Engineer: The site on this target, large ribosomal subunit protein uL30 from Chloroflexota, sets a helix bearing positive charges and small alanines beside a strand where glutamates alternate with valines. How does a nanobody satisfy both charges while covering the nonpolar patches between them?

The target is: MSSNKPETEHEVPAMDGINGPRLRVTLVKSPTKFNERQKRTVRALGLRHMHQTVEHVDGPVARGMVAKVAHLVEVEEVK

The starting nanobody is: DVQLQASGGGSVQAGGSLRLSCVASQNISSLYAIGWYRQVPGSQRERVALISSNGTDYAGSVEGRFTISRDNAKNSIYLQMNNLKPEDSAVYYCRALGPPIYWGQGTQVTVSS

Structure prediction before any mutation:
């Protein structure tokens, strides 16, 4: 079962989680003064507390979430 | 892939000003955010300014003195640093937050009292 990201056949999500790089995301600014969409994105990242760090598989979903709240987080790539 | 070149560092007296530039190899309007960071030897990098679709953000230690801006026509991001203090001495880096996340080369800023 298989592929279609940018190219091709079917992409199978199972392979992405095994060998893919990760994003390490840390909450560095309080979301309290920001709109509900941004607060929801912080929660969807799994960030509940100031200075909490979480990891996500590096992919379009994680990067899209980070982009929406770039002003609230610090991001590191983990290879 | 994104390449970033930072320049504009140098030595100034306290109270002086410098303008740092960071030129991107591709269209900066496609980046999610761009920031300026600084590092003193023996410390971790500190974010001092960020520009994103949500506007600008500054560290408290530089607010009111530093201004981040961008010029999409020149694919450039700037950090205007005014009223410089000796504690602002550091290597300054620009960083793109987009696919990919990438660090530029650093530029040394030295502020003499």
């Amino acid at each position: 079962m298989s592929s279609n990201k940018p190219e091709t056949e079917h992409e199978v999500p199972a392979m992405d989680g095994i060998n893919g790089p990760r994003l390490r995301v840390t909450l560095v600014k309080s979301p309290t003064k920001f709109n509900e969409r941004q607060k929801r994105t912080v929660r969807a990242l799994g960030l509940r507390h100031m200075h909490q760090t979480v990891e996500h598989v590096d992919g379009p979903v994680a990067r899209g979430m980070v982009a929406k709240v770039a002003h609230l987080v610090e991001v590191e790539e983990v290879k | 892939d994104v390449q970033l070149q930072a320049s504009g560092g140098g030595s100034v007296q306290a109270g002086g000003s410098l303008r740092l530039s960071c030129v991107a190899s591709q269209n900066i309007s496609s980046l999610y955010a761009i920031g300026w960071y600084r590092q003193v030897p023996g410390s971790q990098r500190e974010r001092v300014a960020l520009i994103s679709s949500n506007g600008t953000d500054y560290a408290g230690s530089v607010e009111g003195r530093f201004t981040i801006s961008r010029d999409n026509a020149k694919n450039s991001i700037y950090l205007q640093m005014n009223n410089l203090k000796p504690e602002d001495s550091a290597v300054y880096y620009c960083r793109a937050l987009g696919p990919p996340i990438y660090w530029g080369q650093g530029t040394q800023v030295t502020v003499s009292s």

Analyst: It begins with CDR1 and CDR2 against the helix and CDR3 along the strand, while its Tyr37, Arg47 and Arg95 converge on target Glu74. Numbering is sequential along each chain, with no antibody scheme. All structures and binding changes here are computed, reflecting how a model rates each variant's interface, and none is measured.

Engineer: What does Pro100Arg do in CDR3?

Analyst: It scores far above the starting design and becomes the baseline. Proline only grazes target Arg63 and Glu77, whereas arginine forms a salt bridge with Glu77. That pairing plausibly outweighs having a positive charge near Arg63.

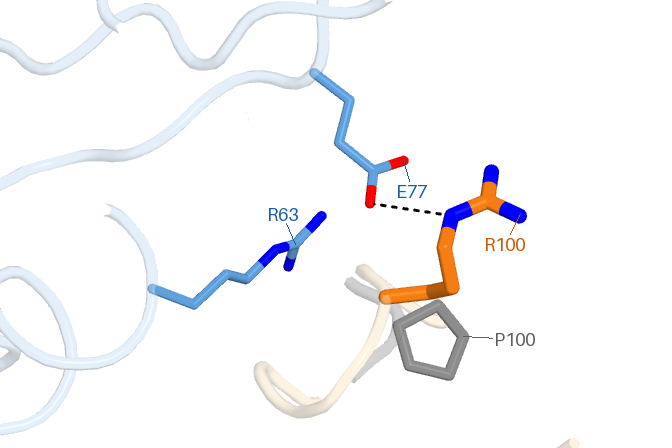
Pro100Arg near target Arg63 and Glu77, with the old side chain gray, the new one orange and target residues blue. Throughout, dashed lines are the polar contacts of just the one model drawn; the text goes by what most predictions agree on, which may be fewer bonds.

Engineer: And Asn54Asp/Arg100Gly, in CDR2 and CDR3?

Analyst: That mutant ranks far lower. Asn54 hydrogen-bonds to target Gln38 and the Lys68 backbone and rests against His71, but aspartate hardly reaches them. Glycine also forfeits the Glu77 salt bridge, so either substitution could be responsible.

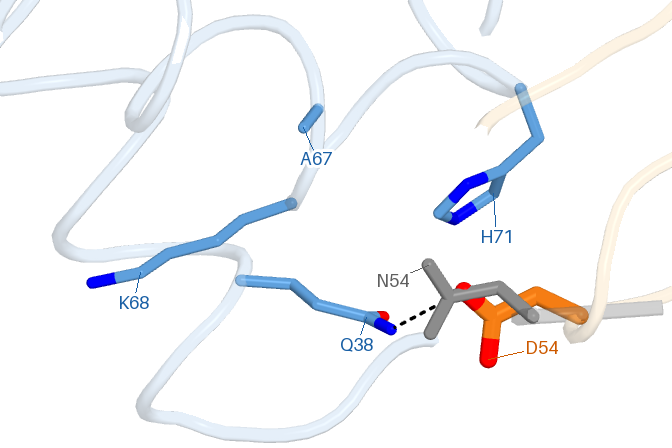
Asn54Asp with target Gln38, Ala67, Lys68 and His71.

Engineer: What about reversing the charge with Arg100Asp?

Analyst: It is predicted to bind worse. The salt bridge gives way to a negative charge beside target Glu77, and the likely repulsion suggests that this acidic neighbor matters more than Arg63.

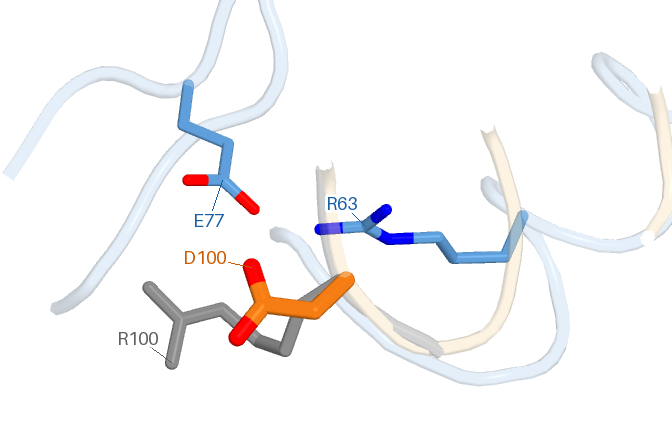
Arg100Asp with target Arg63 and Glu77.

Engineer: How does Asp57Pro fare in CDR2?

Analyst: It is predicted to be neutral and is not kept. Proline loses the salt bridge to Lys29, in a target loop, but still touches that residue and adds His71. Binder Asn54 also trades its Gln38 hydrogen bond for simple contact. The salt bridge seems dispensable, or the new packing compensates.

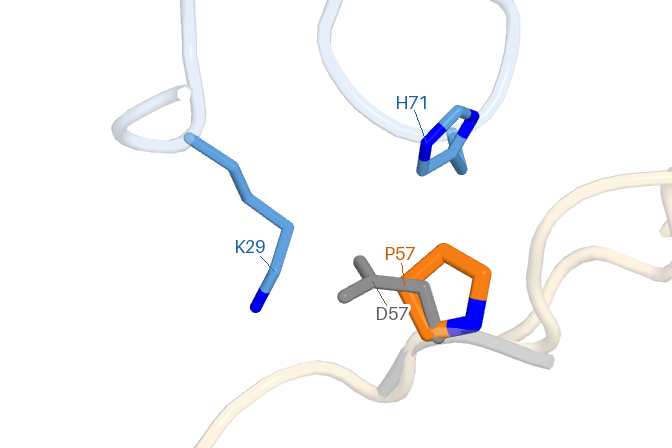
Asp57Pro with target Lys29 and His71.

Engineer: What happens with Leu50Tyr, also in CDR2?

Analyst: The mutant scores far below the baseline. Leucine lies against target His71, and with tyrosine the model cannot place the binder reliably. The larger ring may not fit, though no dependable structure shows that.

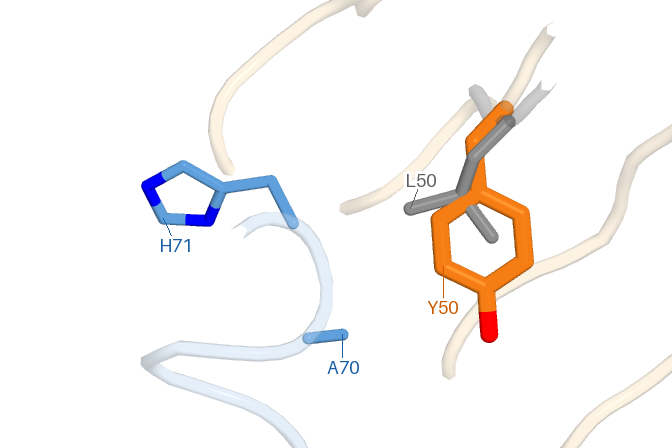
Leu50Tyr with target Ala70 and His71.

Engineer: And Asn54Ser?

Analyst: It ranks about level, so the baseline stands. Serine keeps the contact with target His71 without the hydrogen bonds to Gln38 and Lys68, which suggests those bonds contribute little.

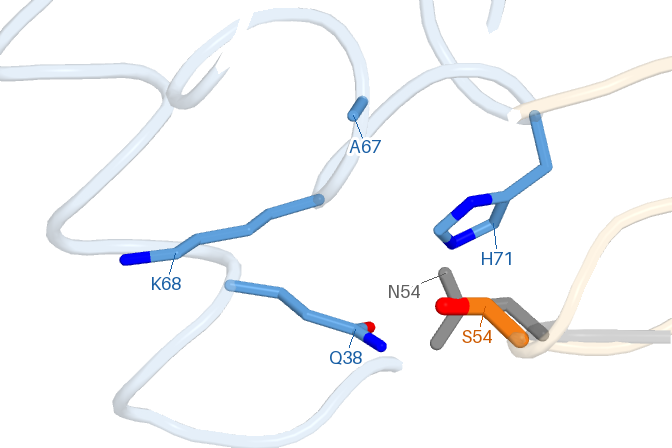
Asn54Ser with target Gln38, Ala67, Lys68 and His71.

Engineer: What of two aromatics together, Leu50Tyr/Arg100Trp?

Analyst: The pair is predicted to be strongly deleterious. It replaces the side chains that meet target His71 and Glu77, and the binding mode becomes uncertain. Leu50Tyr does that alone, so this says little about tryptophan.

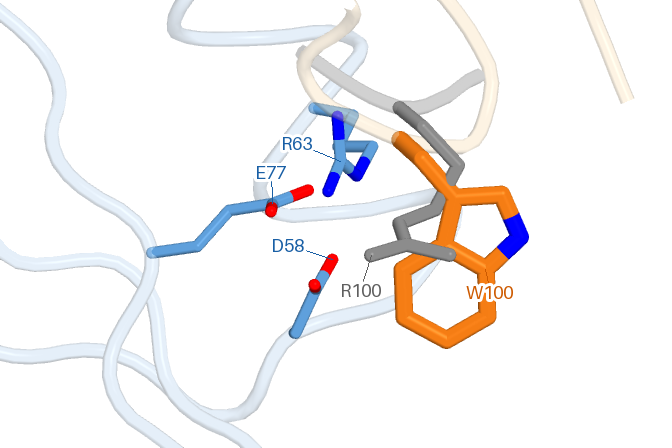
Arg100Trp with target Asp58, Arg63 and Glu77.

Engineer: Does a smaller residue, Leu50Ser, behave differently?

Analyst: It also ranks far lower, with no trustworthy placement. Serine probably cannot cover target His71 as leucine does. With both larger and smaller replacements faring poorly, the position seems to need a particular nonpolar shape.

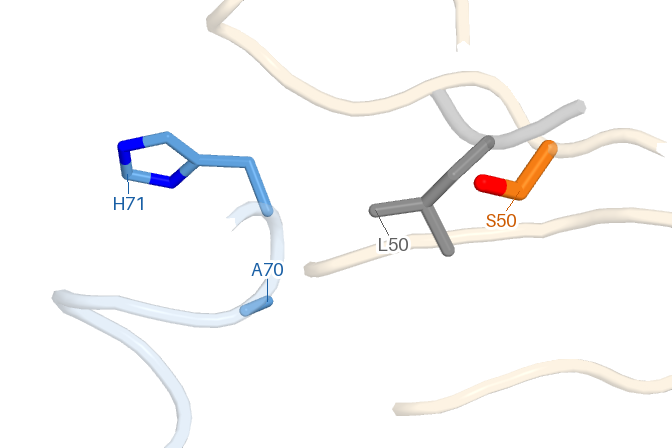
Leu50Ser with target Ala70 and His71.

Engineer: Where does Asn54Ile land?

Analyst: It scores below the baseline. Like serine, isoleucine keeps target His71 and loses the hydrogen bonds, so the contacts do not explain the difference. Its branching near the backbone may suit this loop poorly.

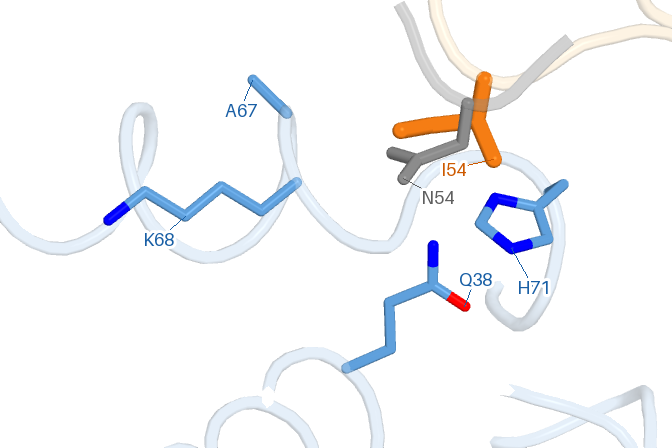
Asn54Ile with target Gln38, Ala67, Lys68 and His71.

Engineer: And Leu50Pro/Ile101Leu, spanning CDR2 and CDR3?

Analyst: Predicted binding is far worse, and the complex is too uncertain to interpret. In the baseline, Ile101 lies along target Val75, Glu76 and Glu77, with a backbone hydrogen bond to Glu77. Proline also removes the leucine that meets His71, so Ile101Leu cannot be judged separately.

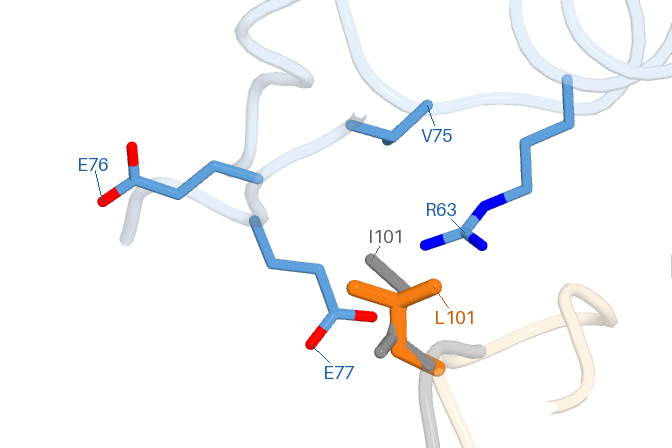
Ile101Leu with target Arg63, Val75, Glu76 and Glu77.

Engineer: What does Tyr32Gly do in CDR1?

Analyst: It is predicted to be deleterious. Tyrosine covers Ala67 on the target helix, while glycine makes no lasting contact. Binder Arg100 no longer sits near target Arg63, but any relief there apparently fails to repay the lost packing.

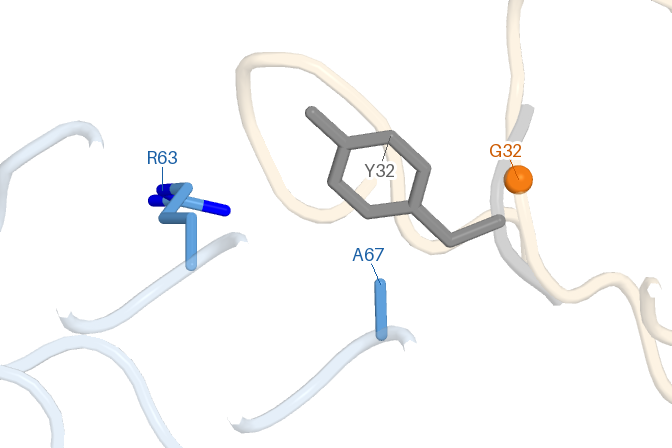
Tyr32Gly with target Arg63 and Ala67.

Engineer: How about Tyr32Phe/Pro99Glu, in CDR1 and CDR3?

Analyst: This mutant ranks higher and becomes the baseline. Phenylalanine keeps target Ala67 covered and also leans on Arg63. Where Pro99 only brushes Arg63, Glu99 hydrogen-bonds to it through the binder's backbone, with no salt bridge evident. Either substitution, or both, could supply the gain.

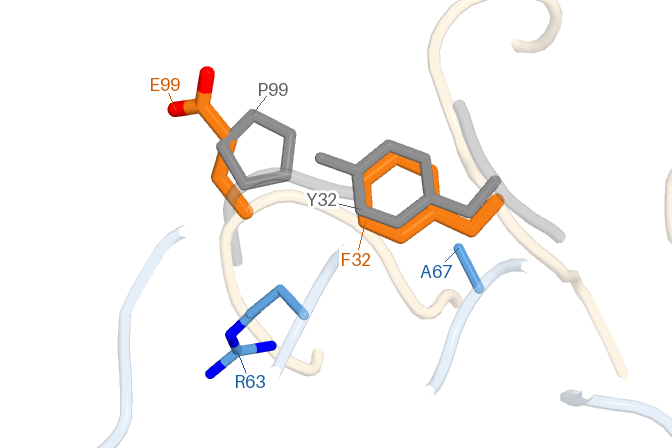
Tyr32Phe/Pro99Glu with target Arg63 and Ala67.

Engineer: What does Arg100Trp do by itself on this baseline?

Analyst: It scores far below, with no reliable docking. Here Arg100 pairs with target Asp58 instead of Glu77, still near Arg63. Tryptophan cannot form that salt bridge, and its bulk may be hard to accommodate.

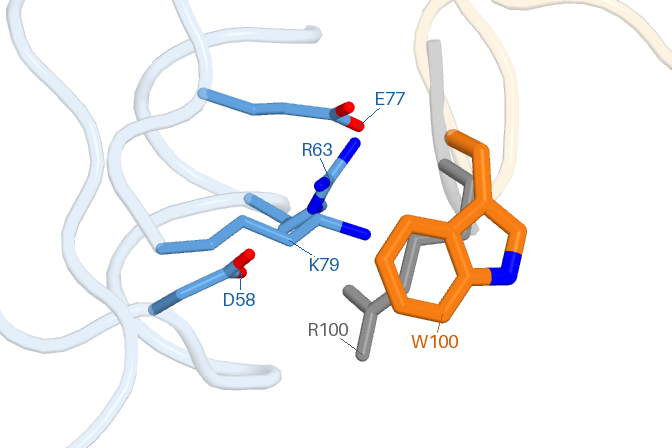
Arg100Trp with target Asp58, Arg63, Glu77 and Lys79.

Engineer: And Leu50Ser in this setting?

Analyst: Again it is predicted to bind far worse, and the model settles on no clear arrangement. Leucine now touches target Ala70 as well as His71, a patch that a short polar side chain would probably leave uncovered.

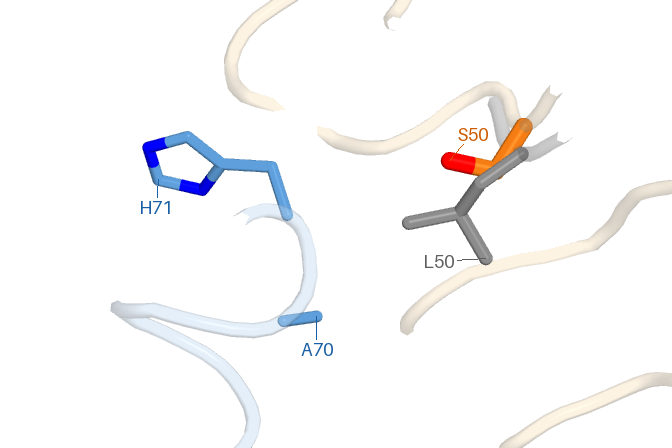
Leu50Ser with target Ala70 and His71.

Engineer: What about Asn54Tyr?

Analyst: It is predicted to be beneficial and is carried forward as the baseline. Asparagine's hydrogen bonds to target Gln38, His71 and the Lys68 backbone give way to a ring lying against Ala67 and Lys68, while binder Asp57 picks up contact with His71. A flat ring plausibly suits the alanine and the lysine's hydrocarbon stem, which isoleucine does not cover.

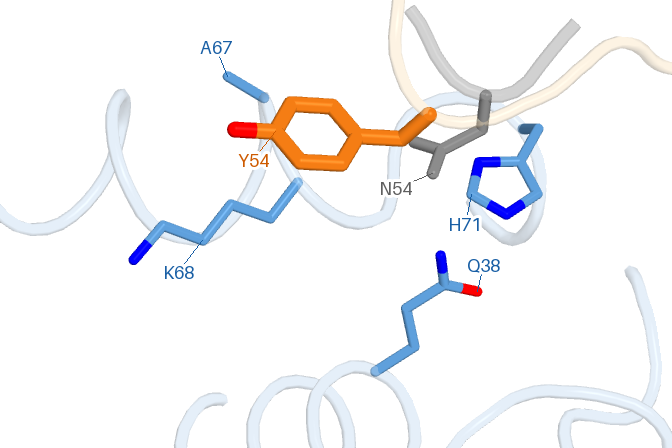
Asn54Tyr with target Gln38, Ala67, Lys68 and His71.

Engineer: How do two glutamates, Tyr54Glu/Gly98Glu, fare in CDR2 and CDR3?

Analyst: They rank far lower, leaving the binder's position unresolved. The ring over target Ala67 and Lys68 is gone, and a side chain at 98 may crowd the spot where glycine's backbone hydrogen-bonds to Arg63. The effects cannot be separated, but nearby positive charges evidently do not guarantee that acids help.

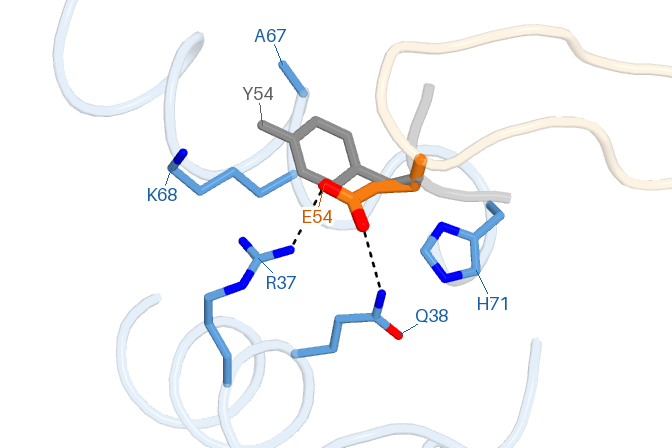
Tyr54Glu with target Arg37, Gln38, Ala67, Lys68 and His71.

Engineer: And Ser52His/Arg100Gln, in the same two loops?

Analyst: That mutant scores far below the baseline. Histidine presses against target His71, which serine hardly meets. Binder Tyr54 shifts from Ala67 toward Gln38 and His71, and binder Tyr58 loses its backbone hydrogen bond to target Lys29. Arg100 only skims Arg63 and Glu77 in this baseline, as does glutamine. CDR2 crowding or the lost charge could be the cause.

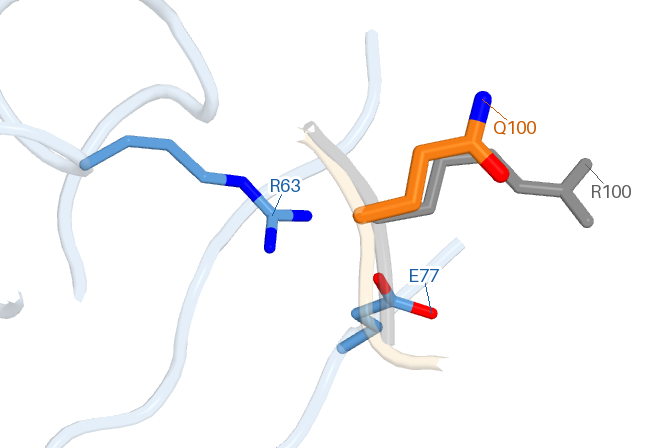
Arg100Gln with target Arg63 and Glu77.

Engineer: What does Leu50Phe/Leu97Pro do, again in CDR2 and CDR3?

Analyst: It is predicted to be strongly deleterious, with no dependable complex. Phenylalanine enlarges the side chain facing target Ala70 and His71. Leu97 has only glancing contact with target Arg63, Val66 and Ala70, but proline could distort CDR3. Neither substitution is isolated.

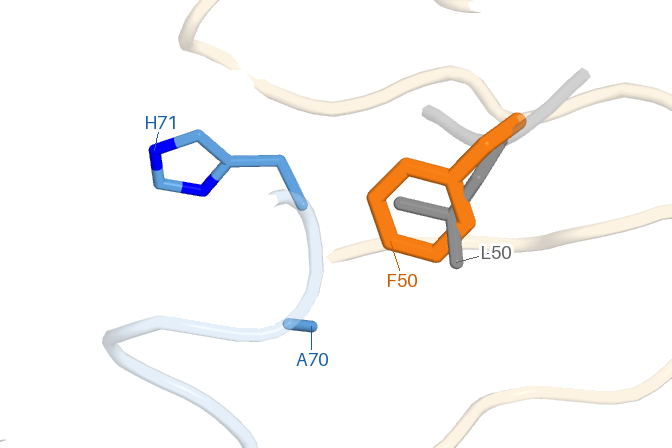
Leu50Phe with target Ala70 and His71.

Engineer: Which design comes out best overall?

Analyst: Tyr32Phe/Asn54Tyr/Pro99Glu/Pro100Arg, which ranks far higher than the start and has a confidently predicted interface.

Its sequence is: DVQLQASGGGSVQAGGSLRLSCVASQNISSLFAIGWYRQVPGSQRERVALISSYGTDYAGSVEGRFTISRDNAKNSIYLQMNNLKPEDSAVYYCRALGERIYWGQGTQVTVSS

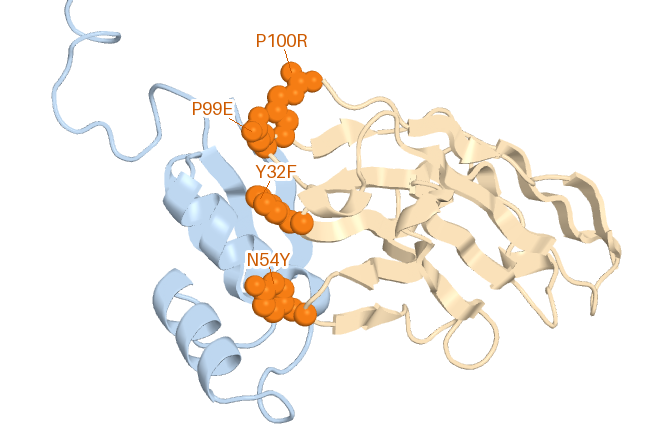
The final complex, with the target pale blue, the binder pale orange and the side chains that differ from the start as orange spheres.

Engineer: So what does this target want from a binder?

Analyst: Along the helix, the predictions favor nonpolar cover: Leu50 against target Ala70 and His71, an aromatic at 32 over Arg63 and Ala67, and Tyr54 over Ala67 and Lys68. In CDR3 they favor arginine at 100, although its acidic partner varies and it makes little contact in the final model.

The favored design also holds target Glu74 with Tyr37, Arg47 and Arg95, lays Ile101 along the strand, and bonds to target Arg63 through the backbones of Gly98 and Glu99. None of those positions is varied alone, so their importance is inferred from the structure. Asp57's salt bridge to target Lys29 appears replaceable.

The predictions argue against replacing Leu50, stripping the ring from 32, putting isoleucine at 54, or putting aspartate or tryptophan at 100.